Reading a nanobody's interface with ParE

The starting design is a 117-residue nanobody that rests its three CDR loops on a mostly helical face of ParE, a plasmid stabilization system protein from Pseudomonadota.

Target: MSAASYRVVFAPEARDQLAELEATIAAAGARQTAVKYVDAIVTFCEQLESFPFRGVPRDDLLPGLRVTHYRGRTVIAYRVTGETVAVLGIYYGGQDYPASFQPDPDD

Starting binder: QLQLVESGGGLVQAGGSMRLSCAASGSDSNFRMGWHRQAPGKQRELVAAILKSLTYYDDSVKGRFTISRDNTKNTVYLQMNSLKVEDTAVYYCARLISLYSGDADYWGQGTQVTVSS

Modelled complex:
């Protein structure tokens, strides 16, 4: 039996969030830093190919959801289905990522 | 220093297919690569981009073009299907410095793609 080999994919929202993060940092005058930071986040996400269960389960937010952190400040929300790791969202700057997954209030 | 060498361009009939290749050598920073094109009398435009497994396509080529990467060969590909006369342009491989705008700091020499009706 070999180590499990997963395929990492990025949902459109996660792709857009990465582009927005880069633009935000670049607008603050740190373009080189923005590029390196976003590239590092993508590299970190791709490591989930080898460590898909490193994140903390958050089934309370969405069935199958897991959350991990890049450098303590960037939240990476993802779900493992079969041998696919789907990066669903990238959250930074204190964004309220649980709100993105909260069900409607009780009736 | 990063060097980018395109190949695979040429003449093709409308409806046909062609694959461009971009071999990168030198620098160890090849995370972001893109293909731009410039038609006669037009501005250079980003066609497709790749950041590891994350890909982006201009609307005019979405569904027809596919960008891919072979890290073992340090080569980026652009597979172009269902080619139209409007796709006629010089195609440039580039290392991107912006995820949105397609701004680049290194360019290849370009390869001509001509689509005949």
């Amino acid at each position: 039996m070999s180590a499990a080999s997963y395929r990492v994919v990025f949902a459109p929202e996660a792709r857009d969030q990465l582009a927005e993060l880069e633009a935000t940092i670049a607008a603050a005058g740190a373009r080189q830093t923005a590029v390196k930071y976003v590239d590092a986040i993508v590299t970190f996400c791709e490591q989930l190919e080898s460590f898909p269960f490193r994140g903390v389960p958050r089934d309370d937010l969405l069935p199958g959801l897991r959350v991990t952190h890049y450098r303590g400040r960037t939240v990476i929300a993802y779900r493992v289905t079969g041998e696919t790791v789907a990066v669903l969202g990238i959250y930074y700057g204190g964004q309220d990522y649980p709100a993105s997954f909260q069900p409607d209030p009780d009736d | 220093q990063l060097q980018l060498v395109e190949s695979g361009g040429g003449l093709v009939q409308a409806g046909g297919s062609m694959r461009l290749s971009c071999a990168a050598s030198g620098s160890d920073s090849n995370f972001r690569m893109g293909w731009h094109r410039q038609a006669p009398g037009k501005q250079r435009e980003l066609v497709a981009a790749i950041l590891k497994s994350l890909t982006y396509y201009d609307d005019s080529v979405k569904g027809r073009f596919t960008i891919s990467r072979d890290n073992t060969k340090n080569t980026v590909y652009l597979q172009m299907n269902s080619l139209k006369v409007e796709d006629t342009a010089v195609y440039y491989c580039a290392r991107l410095i912006s995820l949105y705008s397609g701004d680049a700091d290194y360019w290849g020499q370009g390869t001509q793609v001509t689509v005949s009706s």

Numbering runs sequentially along each chain, without an antibody scheme. In CDR1, Phe31 lies against target Asp39, while Arg32 forms salt bridges with target Glu22 and Asp39 and touches Val35. In CDR2, Ser53 hydrogen-bonds to target Glu46, and its neighbours cover target Phe10, Arg15, Val42 and Thr43. In CDR3, Leu99 and Tyr100 meet the helix around target Ala19. All structures and outcomes here come from computational prediction, not measurement.

How does p.Tyr100Phe affect binding to ParE?

Result: Favourably; predicted binding improves. Without its hydroxyl, the CDR3 ring keeps target Ala19 and also reaches Arg15, suggesting that a less polar ring suits this patch. This candidate becomes the incumbent, the design on which the next is built.

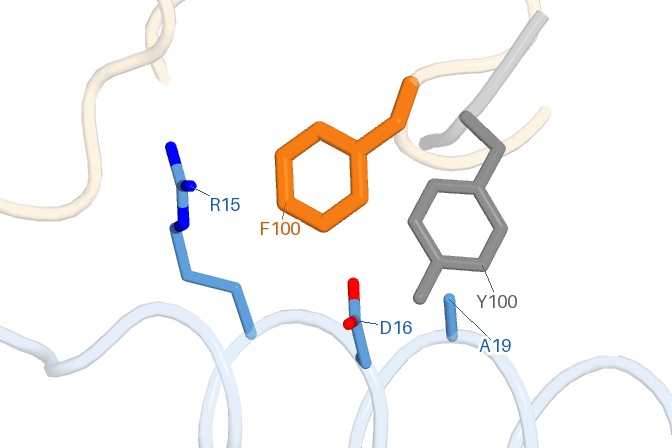
Binder p.Tyr100Phe near target Arg15, Asp16 and Ala19, with the old side chain overlaid in gray, the new in orange and target residues in blue. In every panel, a dashed line is a polar contact in that particular model; only those that persist from model to model count as bonds in the text.

Which binds more strongly, p.Arg32Tyr/p.Ser53Tyr or the incumbent?

Result: The incumbent, by prediction. Binder Tyr32 replaces the salt bridges with a hydrogen bond to target Asp39, while Tyr53 reaches target Arg7, Val8, Phe10 and Glu49. The pose shifts, and binder Lys52 trades its packing for a salt bridge to target Glu49. The new contacts apparently do not repay those lost.

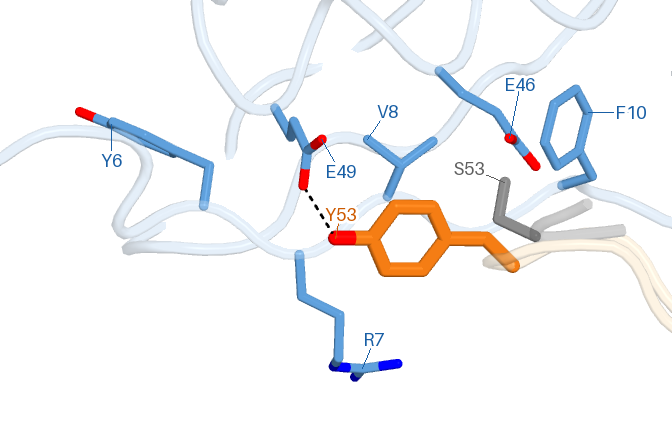
Binder p.Ser53Tyr near target Arg7, Val8, Phe10, Glu46 and Glu49.

Does p.Phe31Asn weaken or strengthen the association?

Result: It strengthens the modelled association and is kept. The CDR1 ring that lay against target Asp39 gives way to an amide that only grazes it. A small polar group may be a better neighbour for that carboxylate.

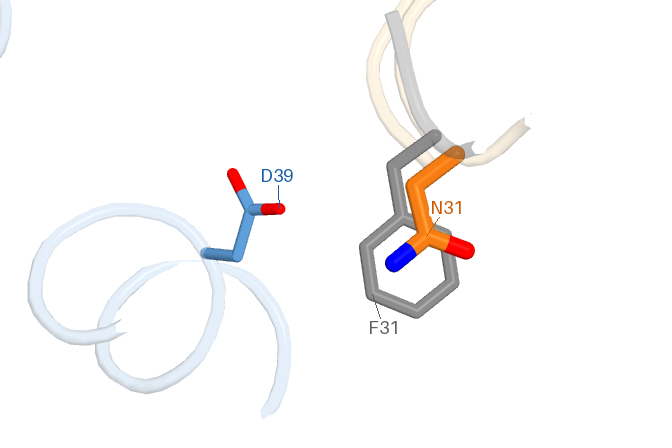
Binder p.Phe31Asn beside target Asp39.

Is p.Arg32Ile/p.Lys52Arg a gain, a loss or a wash?

Result: A large predicted loss. No reliable complex emerges. Isoleucine cannot make binder Arg32's salt bridges, a plausible cause, but replacing Lys52 beside target Thr43 and Glu46 may also contribute.

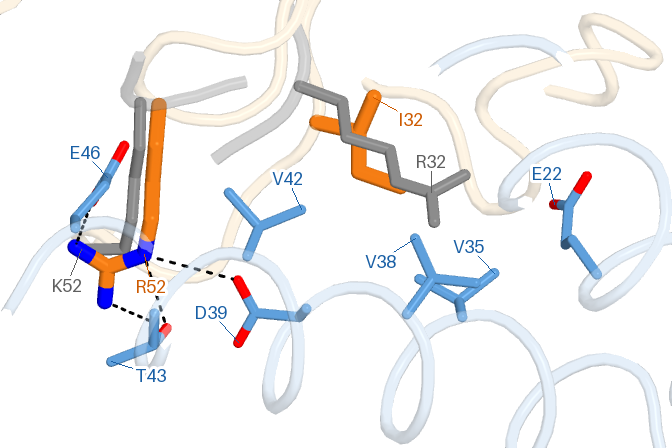
Binder p.Arg32Ile/p.Lys52Arg with target Glu22, Asp39, Thr43 and Glu46.

Where does p.Ser98Phe/p.Phe100Ile belong: stronger binder, weaker binder or no change?

Result: Weaker binder, as computed. In CDR3, Phe98 settles against target Glu22, Ala26 and Arg31, where serine made little contact. However, Ile100 meets target Ala19 in place of Arg15, and binder Leu99 loses Ala19. Removing one ring may cost more than adding the other returns.

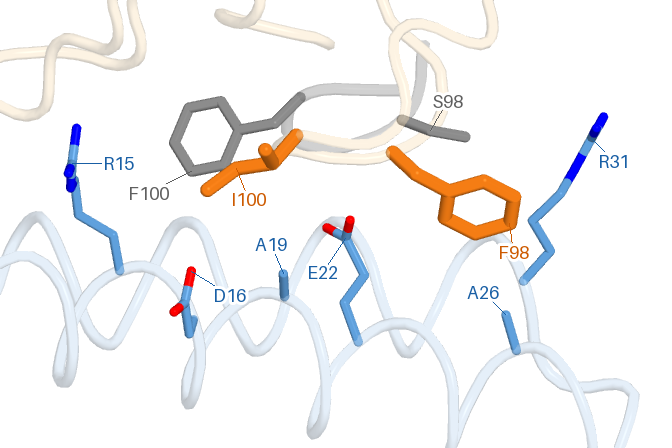
Binder p.Ser98Phe/p.Phe100Ile near target Arg15, Ala19, Glu22, Ala26 and Arg31.

What effect does p.Arg32Ser/p.Leu99Asp have on binding?

Result: Predicted binding suffers greatly. The binder cannot be placed with confidence. It loses a positive charge and gains a negative one where Leu99 met target Leu18, Ala19 and Glu22, probably a poor match for this acidic and nonpolar surface.

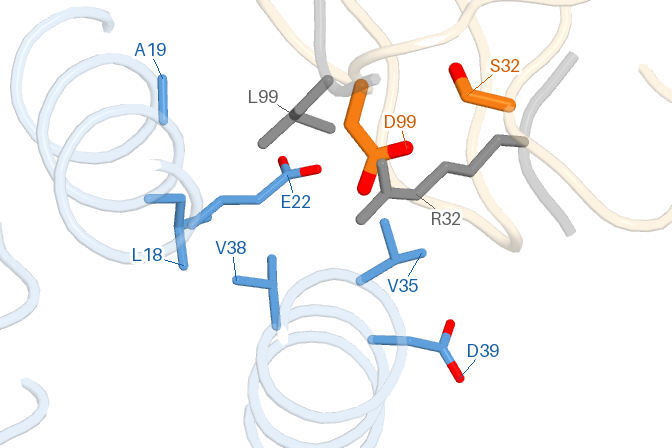
Binder p.Arg32Ser/p.Leu99Asp with target Leu18, Ala19, Glu22 and Asp39.

Which holds ParE more tightly, p.Ser101Lys or the incumbent?

Result: Neither; their predictions look equivalent, so the incumbent stays. Neither side chain at this CDR3 position consistently touches the target.

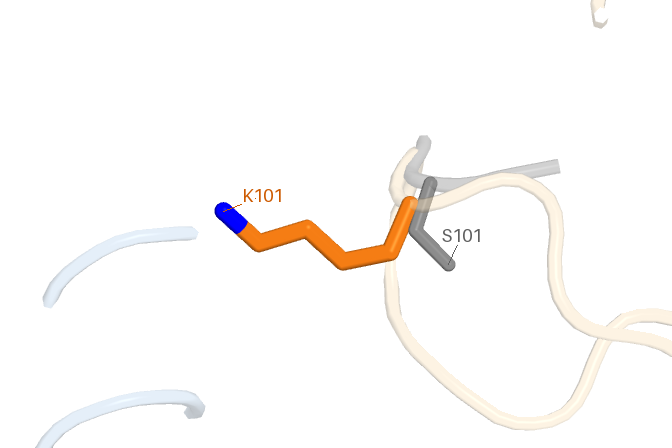
Binder p.Ser101Lys, with no target residue close enough to draw.

Does p.Leu99Phe/p.Ser101Lys loosen or tighten the association?

Result: It is predicted to tighten it, and both changes carry forward. Binder Leu99 touched target Leu18 and Ala19 and made a backbone hydrogen bond to Glu22. Neither new residue makes lasting contact, but binder Phe100 now lies against those same target residues. Since Lys101 alone is neutral, Phe99 probably drives the gain, perhaps by rearranging the loop.

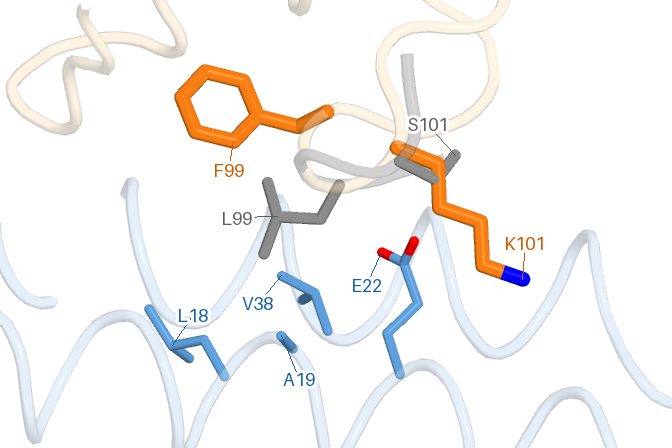
Binder p.Leu99Phe/p.Ser101Lys with target Leu18, Ala19, Glu22 and Val38.

Gain, loss or wash for p.Ser53Gly/p.Ile97Asp?

Result: A heavy loss in predicted binding. Binder Ser53 touched target Val8 and hydrogen-bonded to Glu46 and Glu49; glycine offers only a backbone bond to Glu46. In CDR3, Asp97 gains a salt bridge to target Arg31, while binder Leu51 leaves target Asp39. The bridge seems insufficient compensation, though this pair cannot apportion blame.

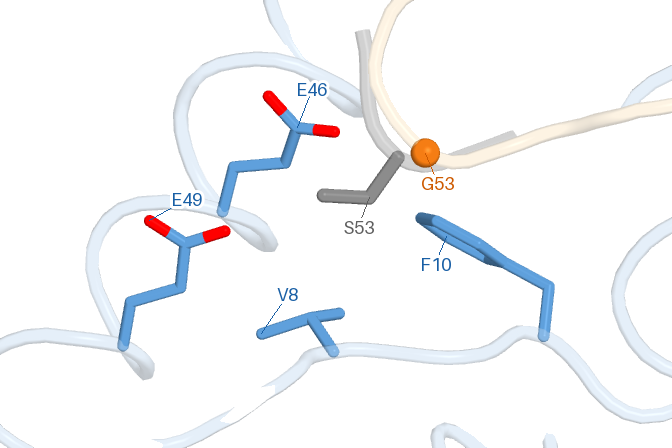
Binder p.Ser53Gly near target Val8, Phe10, Glu46 and Glu49.

Does p.Asn31Tyr make a stronger binder, a weaker one or no difference?

Result: A far weaker one, by prediction. The light touch on target Asp39 disappears, and binder Phe100 loses target Val38. These small differences do not explain so large a drop.

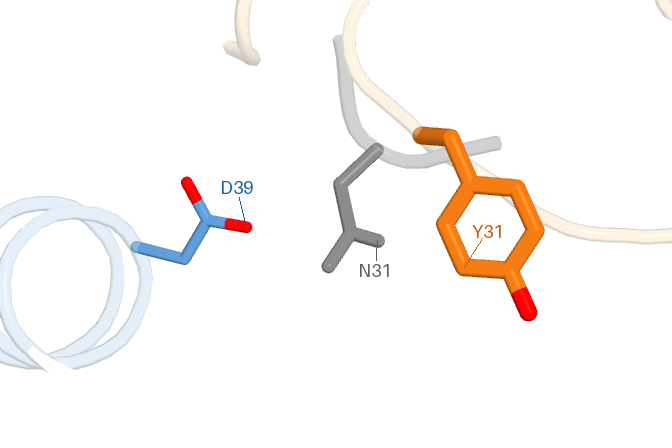
Binder p.Asn31Tyr with target Asp39.

How does binding respond to p.Phe100Gln?

Result: Unfavourably; computed binding falls. Binder Phe100 spans target Arg15, Leu18, Ala19, Glu22 and Val38, whereas glutamine retains only Ala19. A flexible amide seems unable to replace the ring's broad nonpolar face.

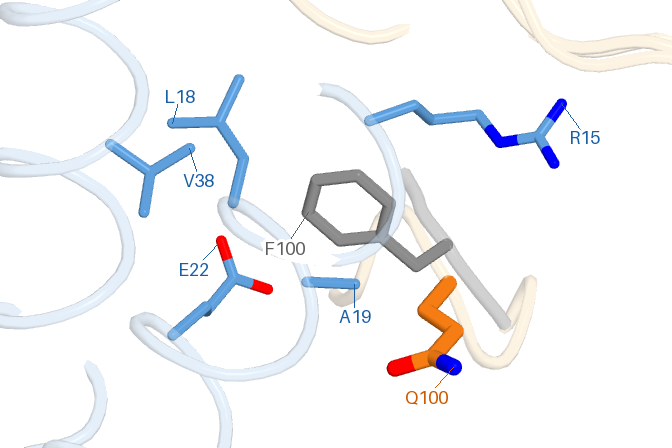
Binder p.Phe100Gln near target Arg15, Leu18, Ala19, Glu22 and Val38.

Which binds more strongly, p.Ser53Gly alone or the incumbent?

Result: The incumbent, by a wide predicted margin. The candidate has no dependable placement, so this change is damaging even without Asp97. Glycine lacks a hydroxyl to offer target Glu46 and Glu49, and may also loosen CDR2.

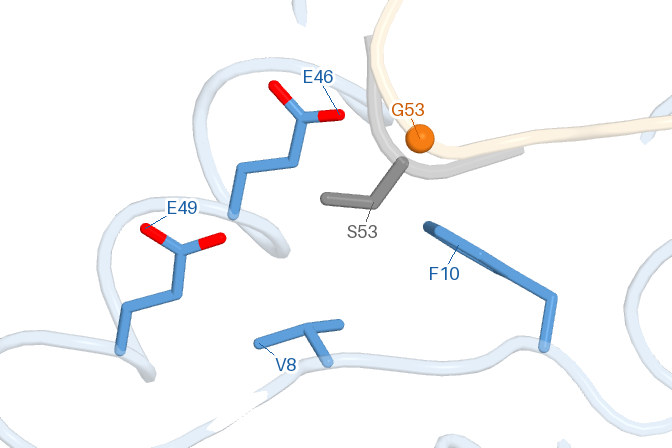
Binder p.Ser53Gly with target Val8, Phe10, Glu46 and Glu49.

Does p.Asn31Phe/p.Arg32Tyr weaken or strengthen the association?

Result: It does neither in the model, and the incumbent stays. Binder Tyr32 gives up the salt bridges but touches target Val35 and hydrogen-bonds to Asp39. Binder Lys52 now bridges to Asp39 and meets target Val42, and binder Leu51 reaches target Val38, which may compensate.

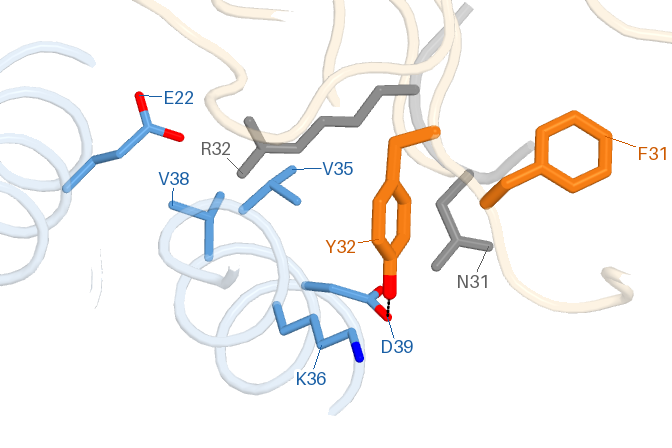
Binder p.Asn31Phe/p.Arg32Tyr near target Glu22, Val35, Val38 and Asp39.

Is p.Phe100Glu a gain, a loss or a wash?

Result: A large computed loss. Of the ring's contacts only target Ala19 remains, and the new carboxylate sits near target Asp16. Repulsion between like charges could explain why glutamate costs more than glutamine.

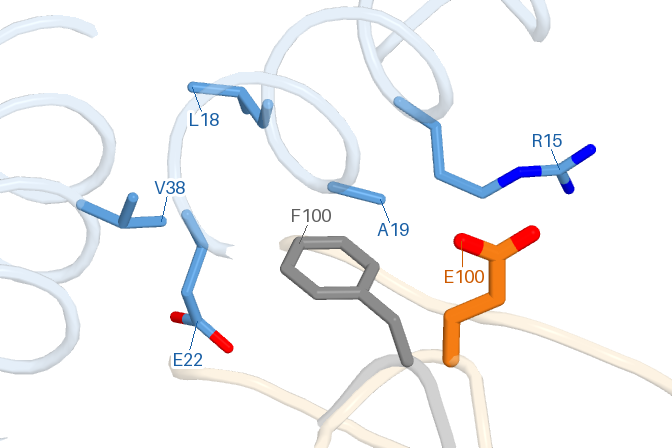
Binder p.Phe100Glu near target Arg15, Leu18, Ala19, Glu22 and Val38.

Where does p.Tyr56Leu/p.Ile97Val belong: stronger, weaker or unchanged?

Result: Stronger, as predicted, and it becomes the incumbent. In CDR2, Leu56 drops a faint contact with target Arg15. In CDR3, Val97 still brushes target Val35 but no longer Arg31. These marginal contacts do not explain the gain, and neither change can be credited alone.

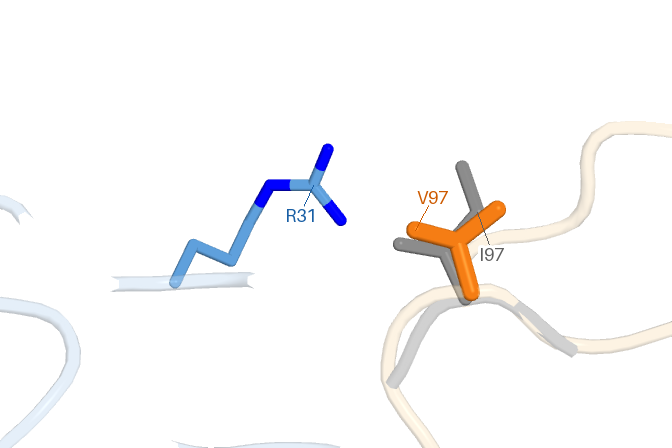
Binder p.Ile97Val with target Arg31.

What does p.Ser53Tyr do to binding on its own?

Result: Modelled binding suffers badly. Tyrosine reaches target Arg7 and still bonds to Glu49, but forfeits the hydrogen bonds to Glu46. Binder Arg32 loses target Glu22 and Val35, and binder Lys101 approaches the similarly charged target Arg31. Despite a new salt bridge from binder Lys52 to target Glu49, the bulky ring appears to unsettle the wider interface.

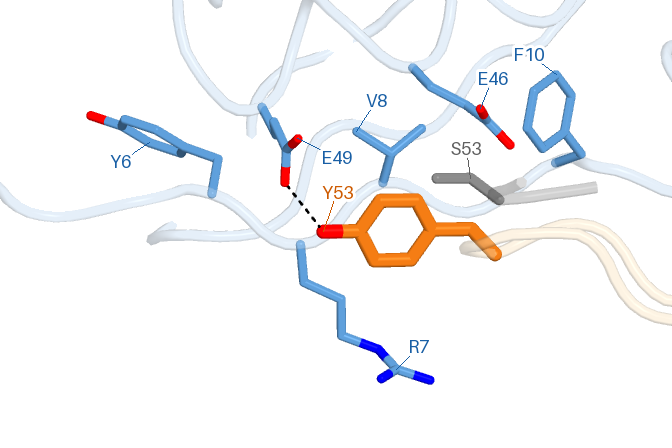
Binder p.Ser53Tyr with target Arg7, Val8, Glu46 and Glu49.

Which ranks higher for binding, p.Leu54Gln/p.Phe100Tyr or the incumbent?

Result: The incumbent is predicted to bind far more strongly. The candidate yields no trustworthy structure. Both changes add polarity at largely nonpolar contacts, including binder Leu54's seat against target Phe10, Arg15 and Val42, but their shares cannot be separated.

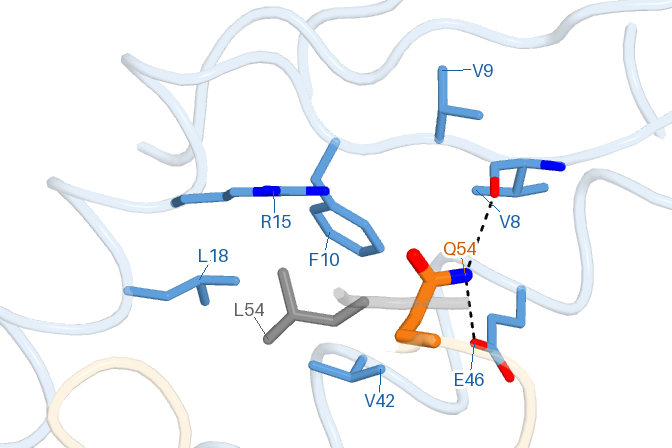
Binder p.Leu54Gln with target Phe10, Arg15, Leu18 and Val42.

The best design overall carries p.Phe31Asn/p.Tyr56Leu/p.Ile97Val/p.Leu99Phe/p.Tyr100Phe/p.Ser101Lys. It is predicted to bind far better than the start, with a confidently modelled interface.

Final binder: QLQLVESGGGLVQAGGSMRLSCAASGSDSNNRMGWHRQAPGKQRELVAAILKSLTLYDDSVKGRFTISRDNTKNTVYLQMNSLKVEDTAVYYCARLVSFFKGDADYWGQGTQVTVSS

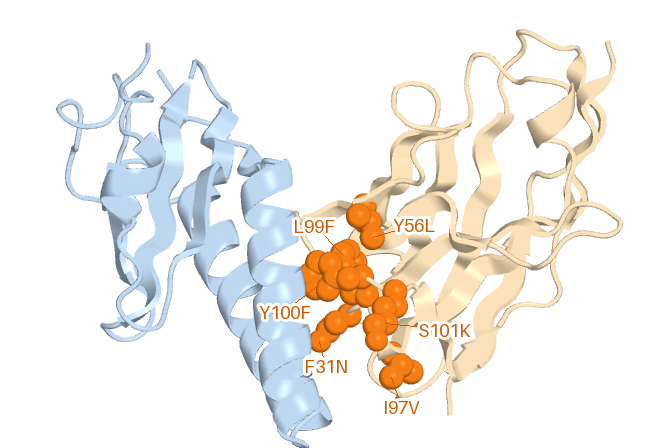
The final complex, with ParE pale blue, the binder pale orange and side chains that differ from the start as orange spheres.

Against ParE, the predictions favour nonpolar contacts combined with partners for the target's acidic residues. Binder position 100 does best as phenylalanine, covering target Leu18, Ala19, Glu22 and Val38. Position 53 favours serine, small and able to hydrogen-bond to target Glu46 and Glu49. Around it, binder Leu51 and Leu54 meet target Val42, and binder Lys52 lies along target Thr43 and Glu46. Binder Arg32 pairs with target Glu22 and Asp39, although tyrosine is tolerated in one combination. At the binder's margins, Asn31, Phe99 and the Leu56/Val97 pair are favoured despite little direct contact.

The predictions argue against glycine or tyrosine at binder position 53, polar or acidic side chains at 100, and an aromatic ring at 31 alongside Arg32. Candidates with isoleucine or serine at 32, glutamine at 54 or aspartate at 99 also fare poorly, though that evidence comes only from paired changes.